# Variants of an antibody Fv against a MarR family regulator

The starting design is an antibody Fv that sits across helices and loops of its target, a MarR family transcriptional regulator from Actinomycetes. Every structure and effect described here comes from computational prediction, not measurement.

Target sequence: MNAHDDGAPRQPFDALAILRDAGHPVDMLTERQRQVFAGLTRPEVELLNSIKSRLDAAADEVEGHDLKLV

Starting design: VH: QVQLVQSGAEVKKPGASVKVSCKASGYNIITYAMNWMRQAPGQGLEWMGWIYEFWGLTTYADKFQGRVTFTLDTSISTAYMELSRLRSDDTAVYYCARPEKSSLPYLAYWGQGTLVTVSS VL: DVVMTQSPLSLPVTLGQPASISCRSSQSVLSDRGYYFLHWYLQKPGQSPQLLIYLASNRASGVPDRFSGSGSGTDFTLKISRVEAEDVGVYYCMQTIQAPFTFGQGTKLEIK

Structure prediction before any mutation:
Amino acid sequence: MNAHDDGAPRQPFDALAILRDAGHPVDMLTERQRQVFAGLTRPEVELLNSIKSRLDAAADEVEGHDLKLV
Amino acid sequence: QVQLVQSGAEVKKPGASVKVSCKASGYNIITYAMNWMRQAPGQGLEWMGWIYEFWGLTTYADKFQGRVTFTLDTSISTAYMELSRLRSDDTAVYYCARPEKSSLPYLAYWGQGTLVTVSS
Amino acid sequence: DVVMTQSPLSLPVTLGQPASISCRSSQSVLSDRGYYFLHWYLQKPGQSPQLLIYLASNRASGVPDRFSGSGSGTDFTLKISRVEAEDVGVYYCMQTIQAPFTFGQGTKLEIK
């Protein structure tokens, strides 16, 4: 996290850029689909990114312990 | 490390369907797009579409719309491509591939390919 | 659809000599964020394609520095400074600026 984010010049909220930075495939979307995701609010985008991050971390944990059928 | 392992070769008659599997390991199949390509013998590569389960989105190239279906079984970390109403010109090696971790759409990891032969 | 045109389609090269492959797109592959969504793959005999160059000019991990990519807009070039025996195969450019994503026809590189 950049320590200067609070002091930076304000920028319009850019949902697609934030989704892209988190690894979502926004550049593979059609223009119509991009418009839908561009309309997401900051809390919605942050929730999507948080869930993705947690799923990615869980996959790393499972791989690290090998697949066990318990 | 990311690995994509595909099902074995198949021989089908015209009019049948084929379902190719792509088992993923080393990452969560839900949160990365899975792309499908094919390559007819002696020919170039053709993109068929992609699926991104996290958003529940599927995109098919127009040429295959109505004949191809992409699905996932997340419990066994496996993607599927099903192509119906097969014709002899569907004979090809079918590949799954996913991009690197970034949102940028370049395919870094490829399966080994699955030969599907359609003949009478 | 964006049409990708490669030249030459057949490229016999003497070991140790340079090679150059051209890829032209029917429309710009420049994204609104300044990246060229143009990538290069090598398919060695009997193998799956492997990524060589992404975003026009970035070498993928493990790709030797004798491979380089350049270009802009609609005209792109893959160069191999000194061809080695392991470079034999078919080279493809691919655009991912818009669906359907499309490949060039391929350039078969052979040692003569």
């Amino acid at each position: 996290m950049n320590a200067h984010d609070d002091g930076a010049p304000r920028q319009p909220f850019d949902a697609l850029a934030i989704l892209r930075d988190a690894g979502h495939p926004v550049d593979m979307l059609t223009e119509r689909q991009r418009q839908v995701f561009a309309g997401l609010t900051r809390p919605e985008v942050e929730l999507l990114n948080s869930i993705k991050s947690r799923l990615d971390a869980a996959a790393d944990e499972v791989e690290g312990h090998d697949l066990k059928l318990v | 490390q990311v690995q994509l392992v595909q099902s074995g070769a198949e021989v089908k008659k015209p009019g049948a369907s084929v379902k190719v599997s792509c088992k993923a390991s080393g990452y969560n199949i839900i949160t990365y797009a899975m792309n499908w390509m094919r390559q007819a013998p002696g020919q170039g590569l053709e993109w068929m579409g992609w699926i991104y389960e996290f958003w529940g989105l599927t995109t098919y190239a127009d040429k295959f719309q109505g004949r191809v279906t992409f699905t996932l079984d997340t419990s066994i970390s496996t993607a599927y491509m099903e192509l119906s109403r097969l014709r002899s010109d569907d004979t090809a090696v079918y590949y799954c591939a996913r991009p690197e971790k970034s949102s940028l759409p370049y395919l870094a990891y490829w399966g080994q390919g699955t030969l599907v032969t359609v003949s009478s | 659809d964006v049409v990708m045109t490669q030249s030459p389609l057949s490229l016999p090269v003497t070991l140790g000599q340079p090679a150059s492959i051209s890829c032209r797109s029917s429309q710009s592959v420049l994204s609104d964020r300044g990246y060229y969504f143009l990538h290069w793959y090598l398919q060695k005999p009997g193998q799956s394609p492997q990524l060589l160059i992404y975003l026009a000019s970035n070498r993928a991990s493990g790709v030797p520095d004798r491979f380089s990519g350049s270009g802009s807009g609609t005209d792109f070039t893959l160069k191999i400074s000194r061809v080695e025996a392991e470079d034999v195969g078919v080279y493809y450019c691919m655009q991912t600026i818009q669906a359907p994503f499309t490949f060039g026809q391929g350039t078969k590189l052979e040692i003569k």

Residues are numbered sequentially along each chain, and the antibody's are labelled heavy or light. In CDR-H2, heavy F54 lies against target H24, L48, I51, K52 and L55, while heavy W55 covers target L19, H24, P25, L29 and F37. Heavy A33, W50 and P105 join light F101 around target M28. CDR-H1 meets the helix carrying target L55 and D56, and CDR-H3 and CDR-L1 reach target R20 and D27.

1. Q: What is the expected affinity change for the light F37T variant? A: None to speak of. In CDR-L1, the light F37 ring rests on target D27, whereas the shorter threonine makes no lasting contact with the target. That packing appears to contribute little, and the starting design remains the best so far.

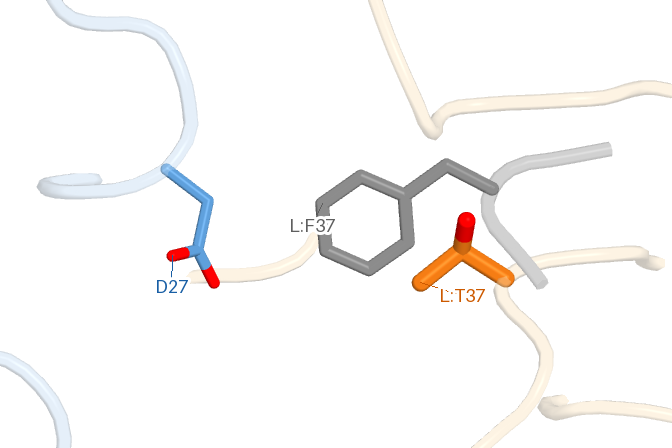
Light F37T beside target D27, with the old side chain in gray, the new one in orange and the target in blue. In every panel, a dashed line is a polar contact in that particular model; the text goes by what most predictions agree on, which may be fewer bonds.

2. Q: Is heavy Y52W/K101L worth synthesizing if the goal is tighter binding? A: No, it is predicted to bind worse. Heavy Y52 in CDR-H2 hydrogen-bonds to target H24 and leans on target P25, while heavy K101 in CDR-H3 has no consistent partner on the target. The variant cannot be placed reliably, so its new contacts are unknown. Exchanging the tyrosine and its hydroxyl for a larger ring system is a plausible cause, but the two mutations are not separated.

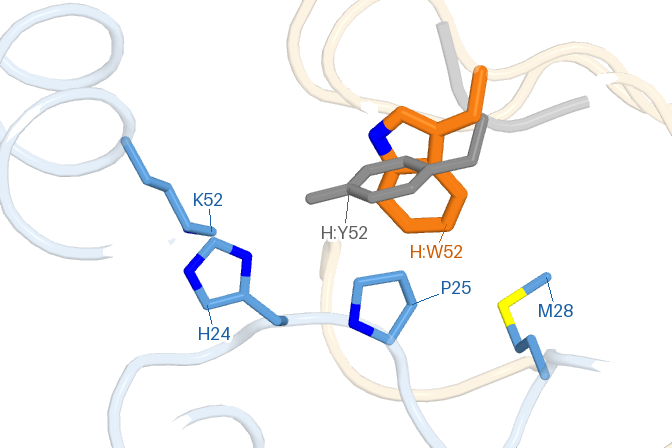
Heavy Y52W with target H24, P25, M28 and K52.

3. Q: Is heavy W50F/W55Q an upgrade over the best design so far? A: No, it is a large downgrade in predicted binding. Heavy W50 presses against target M28 and L29, and heavy W55 covers the mostly nonpolar patch around target L19, L29 and F37. No dependable binding arrangement emerges for the variant. Polar glutamine is probably a poor match for that patch, although the smaller ring at heavy 50 may share the blame.

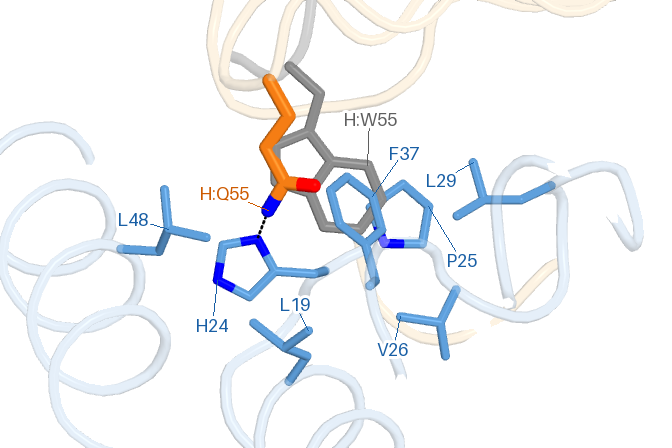
Heavy W55Q among target L19, H24, P25, V26, L29, F37 and L48.

4. Q: How is affinity expected to change with heavy N28S/light F37Y? A: Hardly at all. In CDR-H1, heavy N28 hydrogen-bonds to the backbone of target L55 and rests on target A59; serine only grazes the latter. Light Y37 adds a hydrogen bond to target D27, while heavy P105 loses its contact there. These changes may cancel, or each may be minor. The starting design stays.

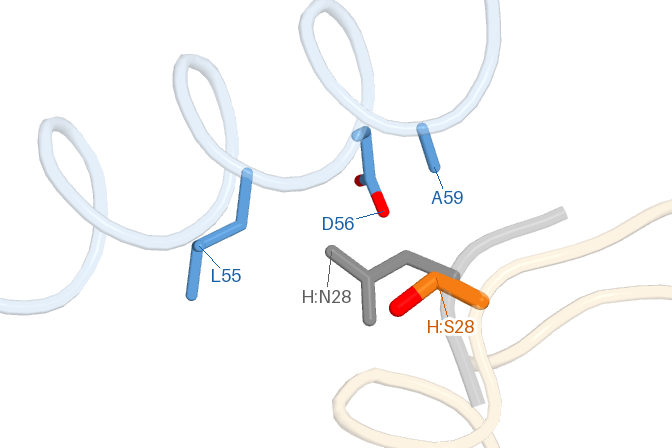
Heavy N28S near target L55, D56 and A59.

5. Q: For tighter binding, is heavy S102Q/S103A worth making? A: Probably not; predicted binding looks unchanged. In CDR-H3, heavy 102 only brushes target G23 as either serine or glutamine. Heavy S103 hydrogen-bonds to the backbone of target R20; alanine, lacking the hydroxyl, gives up that bond and lies against target G23, H24 and P25. The new packing may offset the loss, and neither mutation is kept.

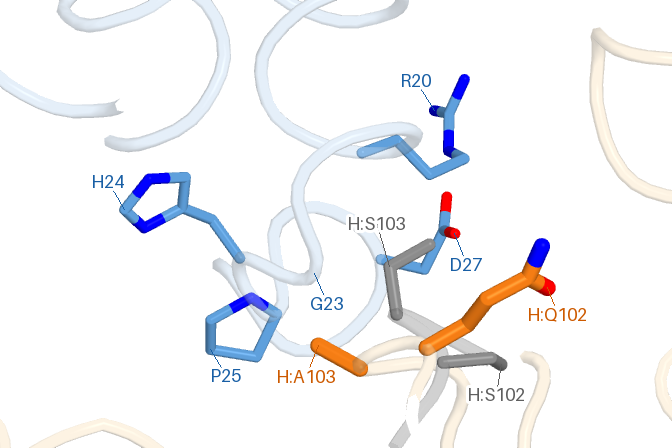
Heavy S102Q/S103A with target R20, G23, H24, P25 and D27.

6. Q: Does heavy F54W/T59H improve on the best design so far? A: No, it is a predicted downgrade. Heavy F54 sits between target H24 and the helical face bearing target L48, I51, K52 and L55, while heavy T59, also in CDR-H2, scarcely reaches target Q33. The variant's placement is too uncertain to read contacts from. Tryptophan may be too bulky for this space, but an effect of the histidine cannot be excluded.

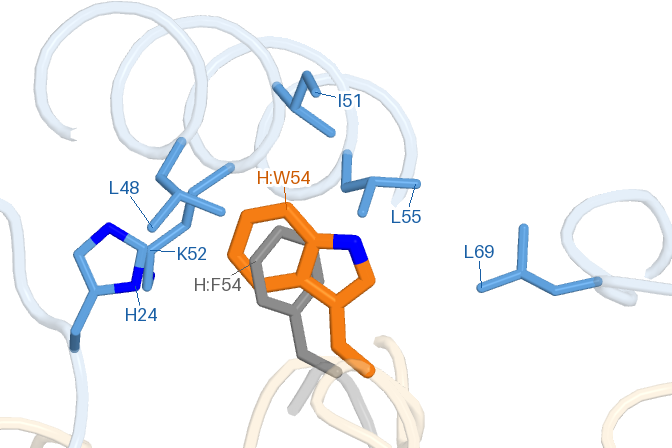
Heavy F54W with target H24, L48, I51, K52 and L55.

7. Q: What affinity change is expected from heavy F54L/L57I? A: An increase, and this variant becomes the best design so far. Of the phenylalanine's partners, heavy L54 retains only target I51 and K52. At heavy 57, also in CDR-H2, isoleucine gives up leucine's contact with target F37 and just skims target Q33. Heavy S103 and P105 also stop packing against target R20 and D27, respectively. The gains lie elsewhere: heavy W55 now hydrogen-bonds to target H24 and reaches target L48, and heavy I30 meets target L55. A smaller side chain at heavy 54 may let its neighbors settle closer, though neither mutation is tested alone.

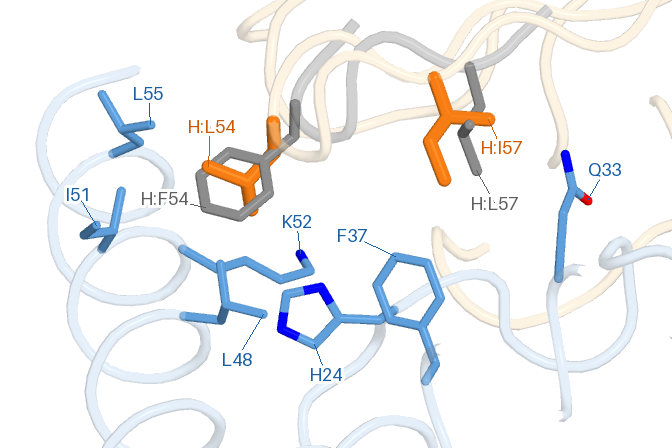
Heavy F54L/L57I with target H24, Q33, F37, L48, I51, K52 and L55.

8. Q: Would heavy L54M/light R33Y be worth synthesizing for a tighter hold? A: No, it is expected to bind worse. Methionine keeps target I51 and K52 and adds target H24 and L48. In CDR-L1, tyrosine replaces a like-charge approach to target R20 with a hydrogen bond, but forfeits the salt bridge that light R33 now makes with target D27. Heavy W50 gains a hydrogen bond to the target M28 backbone, and heavy I30 leaves target L55. The lost charge pair or methionine's flexibility may outweigh the added contacts.

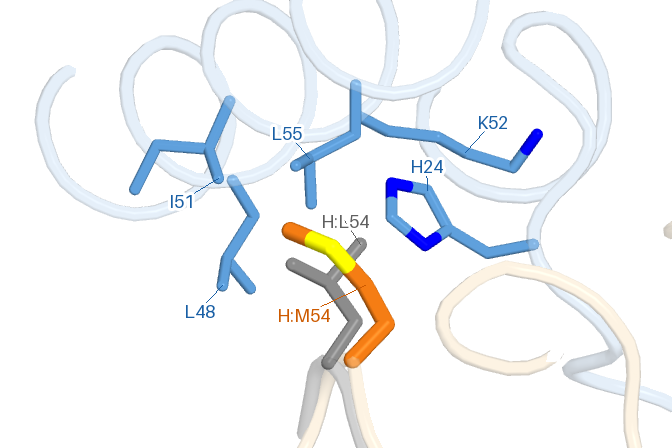
Heavy L54M beside target H24, L48, I51, K52 and L55.

9. Q: Is heavy N28F/S103Q an upgrade for binding? A: No, the prediction is a sideways move. Heavy F28 trades a hydrogen bond to the target L55 backbone for nonpolar contact with target L55, A58 and A59, and heavy T31 loses its hydrogen bond to target D56. Heavy Q103 holds target G23 as serine does, through packing and a backbone-to-backbone hydrogen bond that needs no particular side chain. Gains and losses seem to balance, and neither mutation is carried forward.

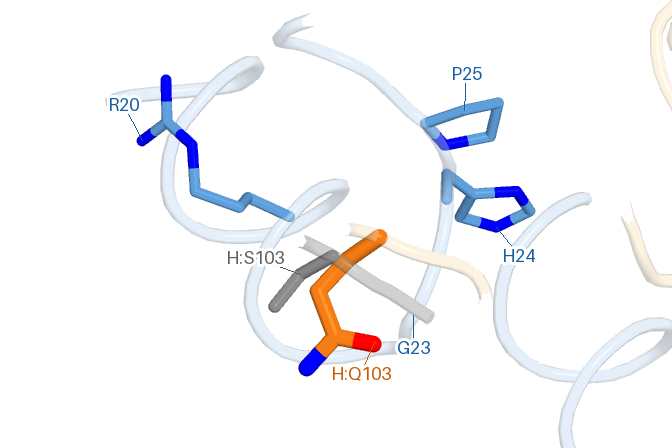
Heavy S103Q with target R20, G23, H24 and P25.

10. Q: What is the expected affinity change for heavy N28S/W55Y? A: A large decrease. Beforehand, heavy N28 bonds to the target L55 backbone, and heavy W55 bonds to target H24 amid target L19, P25, V26, L29, F37 and L48. Afterward, the antibody has no trustworthy position on the target. Since heavy N28S is tolerated in variant 4, suspicion falls on the tyrosine, whose hydroxyl may be costly to bury in such nonpolar surroundings.

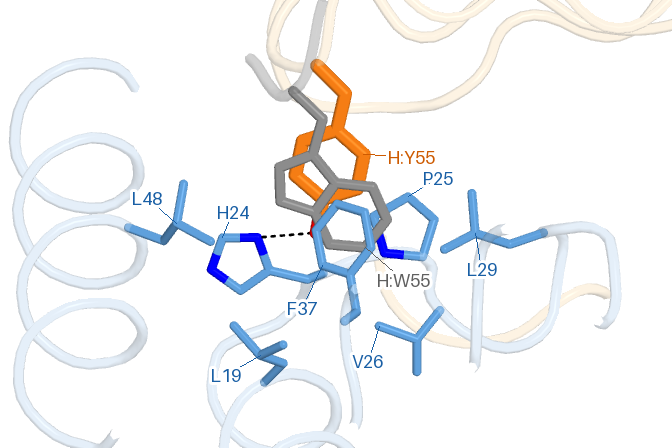
Heavy W55Y among target L19, H24, P25, V26, L29, F37 and L48.

11. Q: Is heavy I57L/S103N worth making if the aim is tighter binding? A: Yes, likely so; predicted binding improves, and both mutations are carried forward. Where isoleucine only skims target Q33, the restored heavy L57 lies against target Q33 and F37. Heavy N103 keeps the target G23 contacts and adds a hydrogen bond to the target R20 backbone, a natural partner for its amide. Heavy L54 gains target H24, while heavy W50 loses target P25 and heavy W55 loses target L19. Either mutation, or both, could supply the improvement.

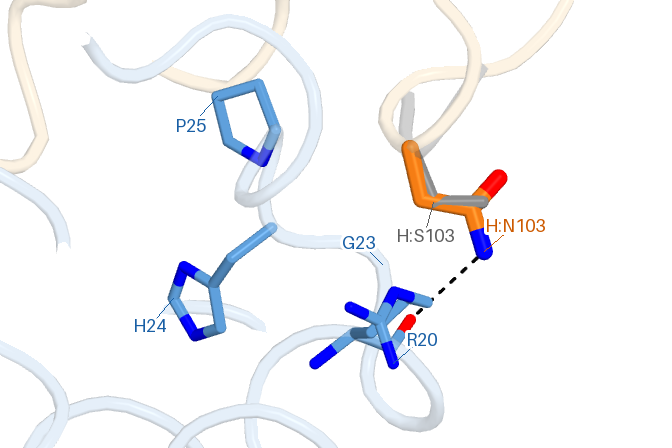
Heavy S103N with target R20, G23, H24 and P25.

12. Q: Is heavy T31Y/T58S a step up from the best design so far? A: No, it is a large step down in predicted binding. In CDR-H1, heavy T31 nestles against target K52, L55 and D56, hydrogen-bonding to the aspartate. Tyrosine instead reaches target L55 and A59 and bonds to the leucine's backbone. Heavy L54 loses target H24 and I51, and heavy S102 loses a hydrogen bond to target K52, although heavy P105 regains target D27. Heavy 58 hardly meets target Q33 in either form, so the likelier cause is the bulky tyrosine displacing nearby loops.

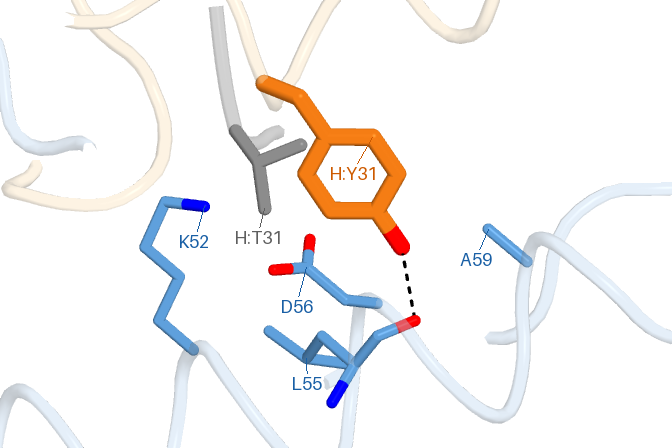
Heavy T31Y beside target K52, L55, D56 and A59.

13. Q: How is heavy W55F expected to change affinity? A: It raises predicted affinity, giving a new best design so far. Phenylalanine keeps target H24, L29, F37 and L48 and recovers target L19, while giving up target P25, V26 and the hydrogen bond to H24. As a lone mutation, it takes the credit. Taken with the glutamine and tyrosine variants, this suggests that the patch favors a compact, wholly nonpolar ring over a hydrogen-bonding side chain.

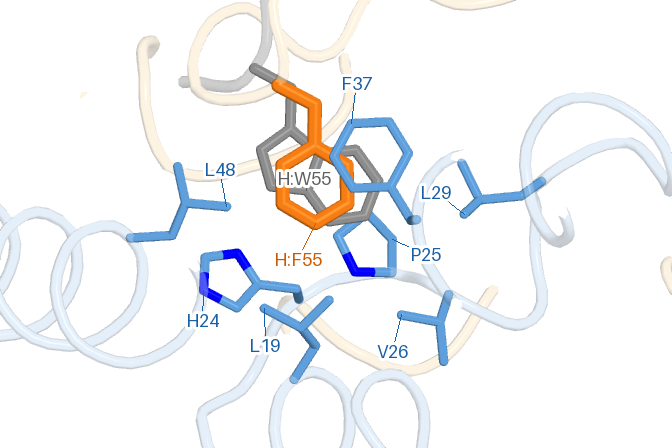
Heavy W55F among target L19, H24, P25, V26, L29, F37 and L48.

14. Q: Does heavy G26R/N35F merit synthesis for tighter binding? A: Probably not; computed binding is about the same. Both original CDR-H1 residues make only glancing contact. Heavy R26 now forms a salt bridge with target E63 and heavy F35 presses on target M28, but light R33 loses its salt bridge to target D27. One charge pair may simply replace another, and neither mutation is kept.

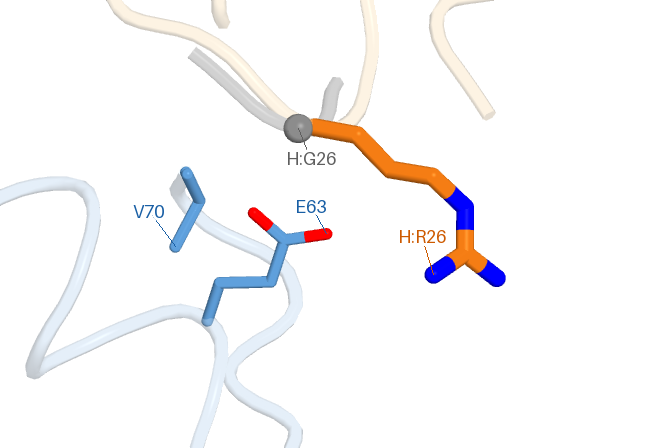
Heavy G26R with target E63 and V70.

15. Q: Is light F101H an upgrade over the best design so far? A: No, it is predicted to be a sideways move and is not kept. In CDR-L3, histidine rests on target M28 just as phenylalanine does. Heavy W50 regains target P25, while heavy A33 slips off target M28. Either flat ring appears adequate beside the methionine.

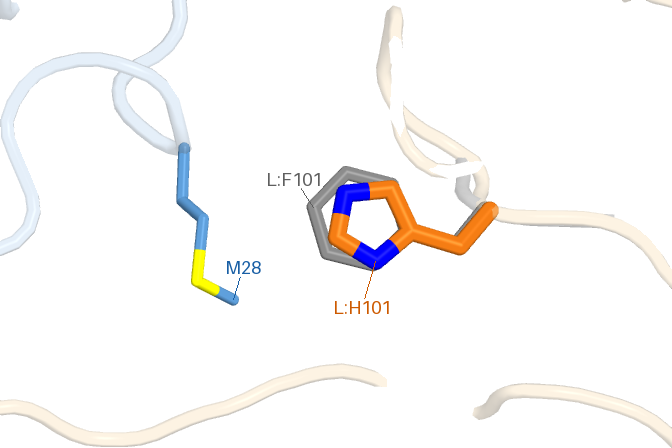
Light F101H beside target M28.

The best design overall is variant 13, which carries heavy F54L/W55F/S103N relative to the start. Its interface is modelled with confidence, and its predicted binding is far better than the starting design's.

Final design: VH: QVQLVQSGAEVKKPGASVKVSCKASGYNIITYAMNWMRQAPGQGLEWMGWIYELFGLTTYADKFQGRVTFTLDTSISTAYMELSRLRSDDTAVYYCARPEKSNLPYLAYWGQGTLVTVSS VL: DVVMTQSPLSLPVTLGQPASISCRSSQSVLSDRGYYFLHWYLQKPGQSPQLLIYLASNRASGVPDRFSGSGSGTDFTLKISRVEAEDVGVYYCMQTIQAPFTFGQGTKLEIK

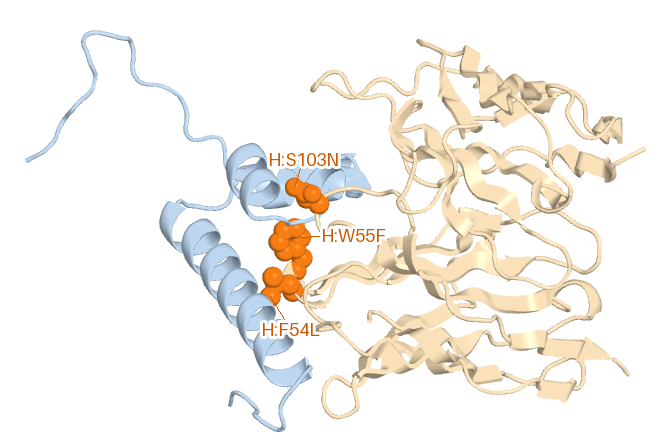
The whole final complex, with the target in pale blue, the antibody in pale orange and the side chains that differ from the start as orange spheres.

The predictions favor an interface centered on nonpolar side chains in CDR-H2. The clearest preference is phenylalanine at heavy 55, against target L19, L29, F37 and L48. Paired mutations also support leucine at heavy 54 against target I51 and K52, leucine at heavy 57 against target Q33 and F37, and asparagine at heavy 103 bonding to the target R20 backbone. Around these, the favored design keeps small, polar heavy T31 on target D56, heavy Y52 on target H24, heavy W50 over target M28 and light R33 paired with target D27.

The predictions disfavor variants with glutamine or tyrosine at heavy 55 or larger rings at heavy 31, 52 or 54, as well as heavy L54M/light R33Y, though all of this evidence comes from double mutations. Changes at heavy 26, 28 and 35 and light 37 and 101 leave predicted binding about level, even when they add contacts. A good fit in the central nonpolar patch appears to matter more than extra contacts around it.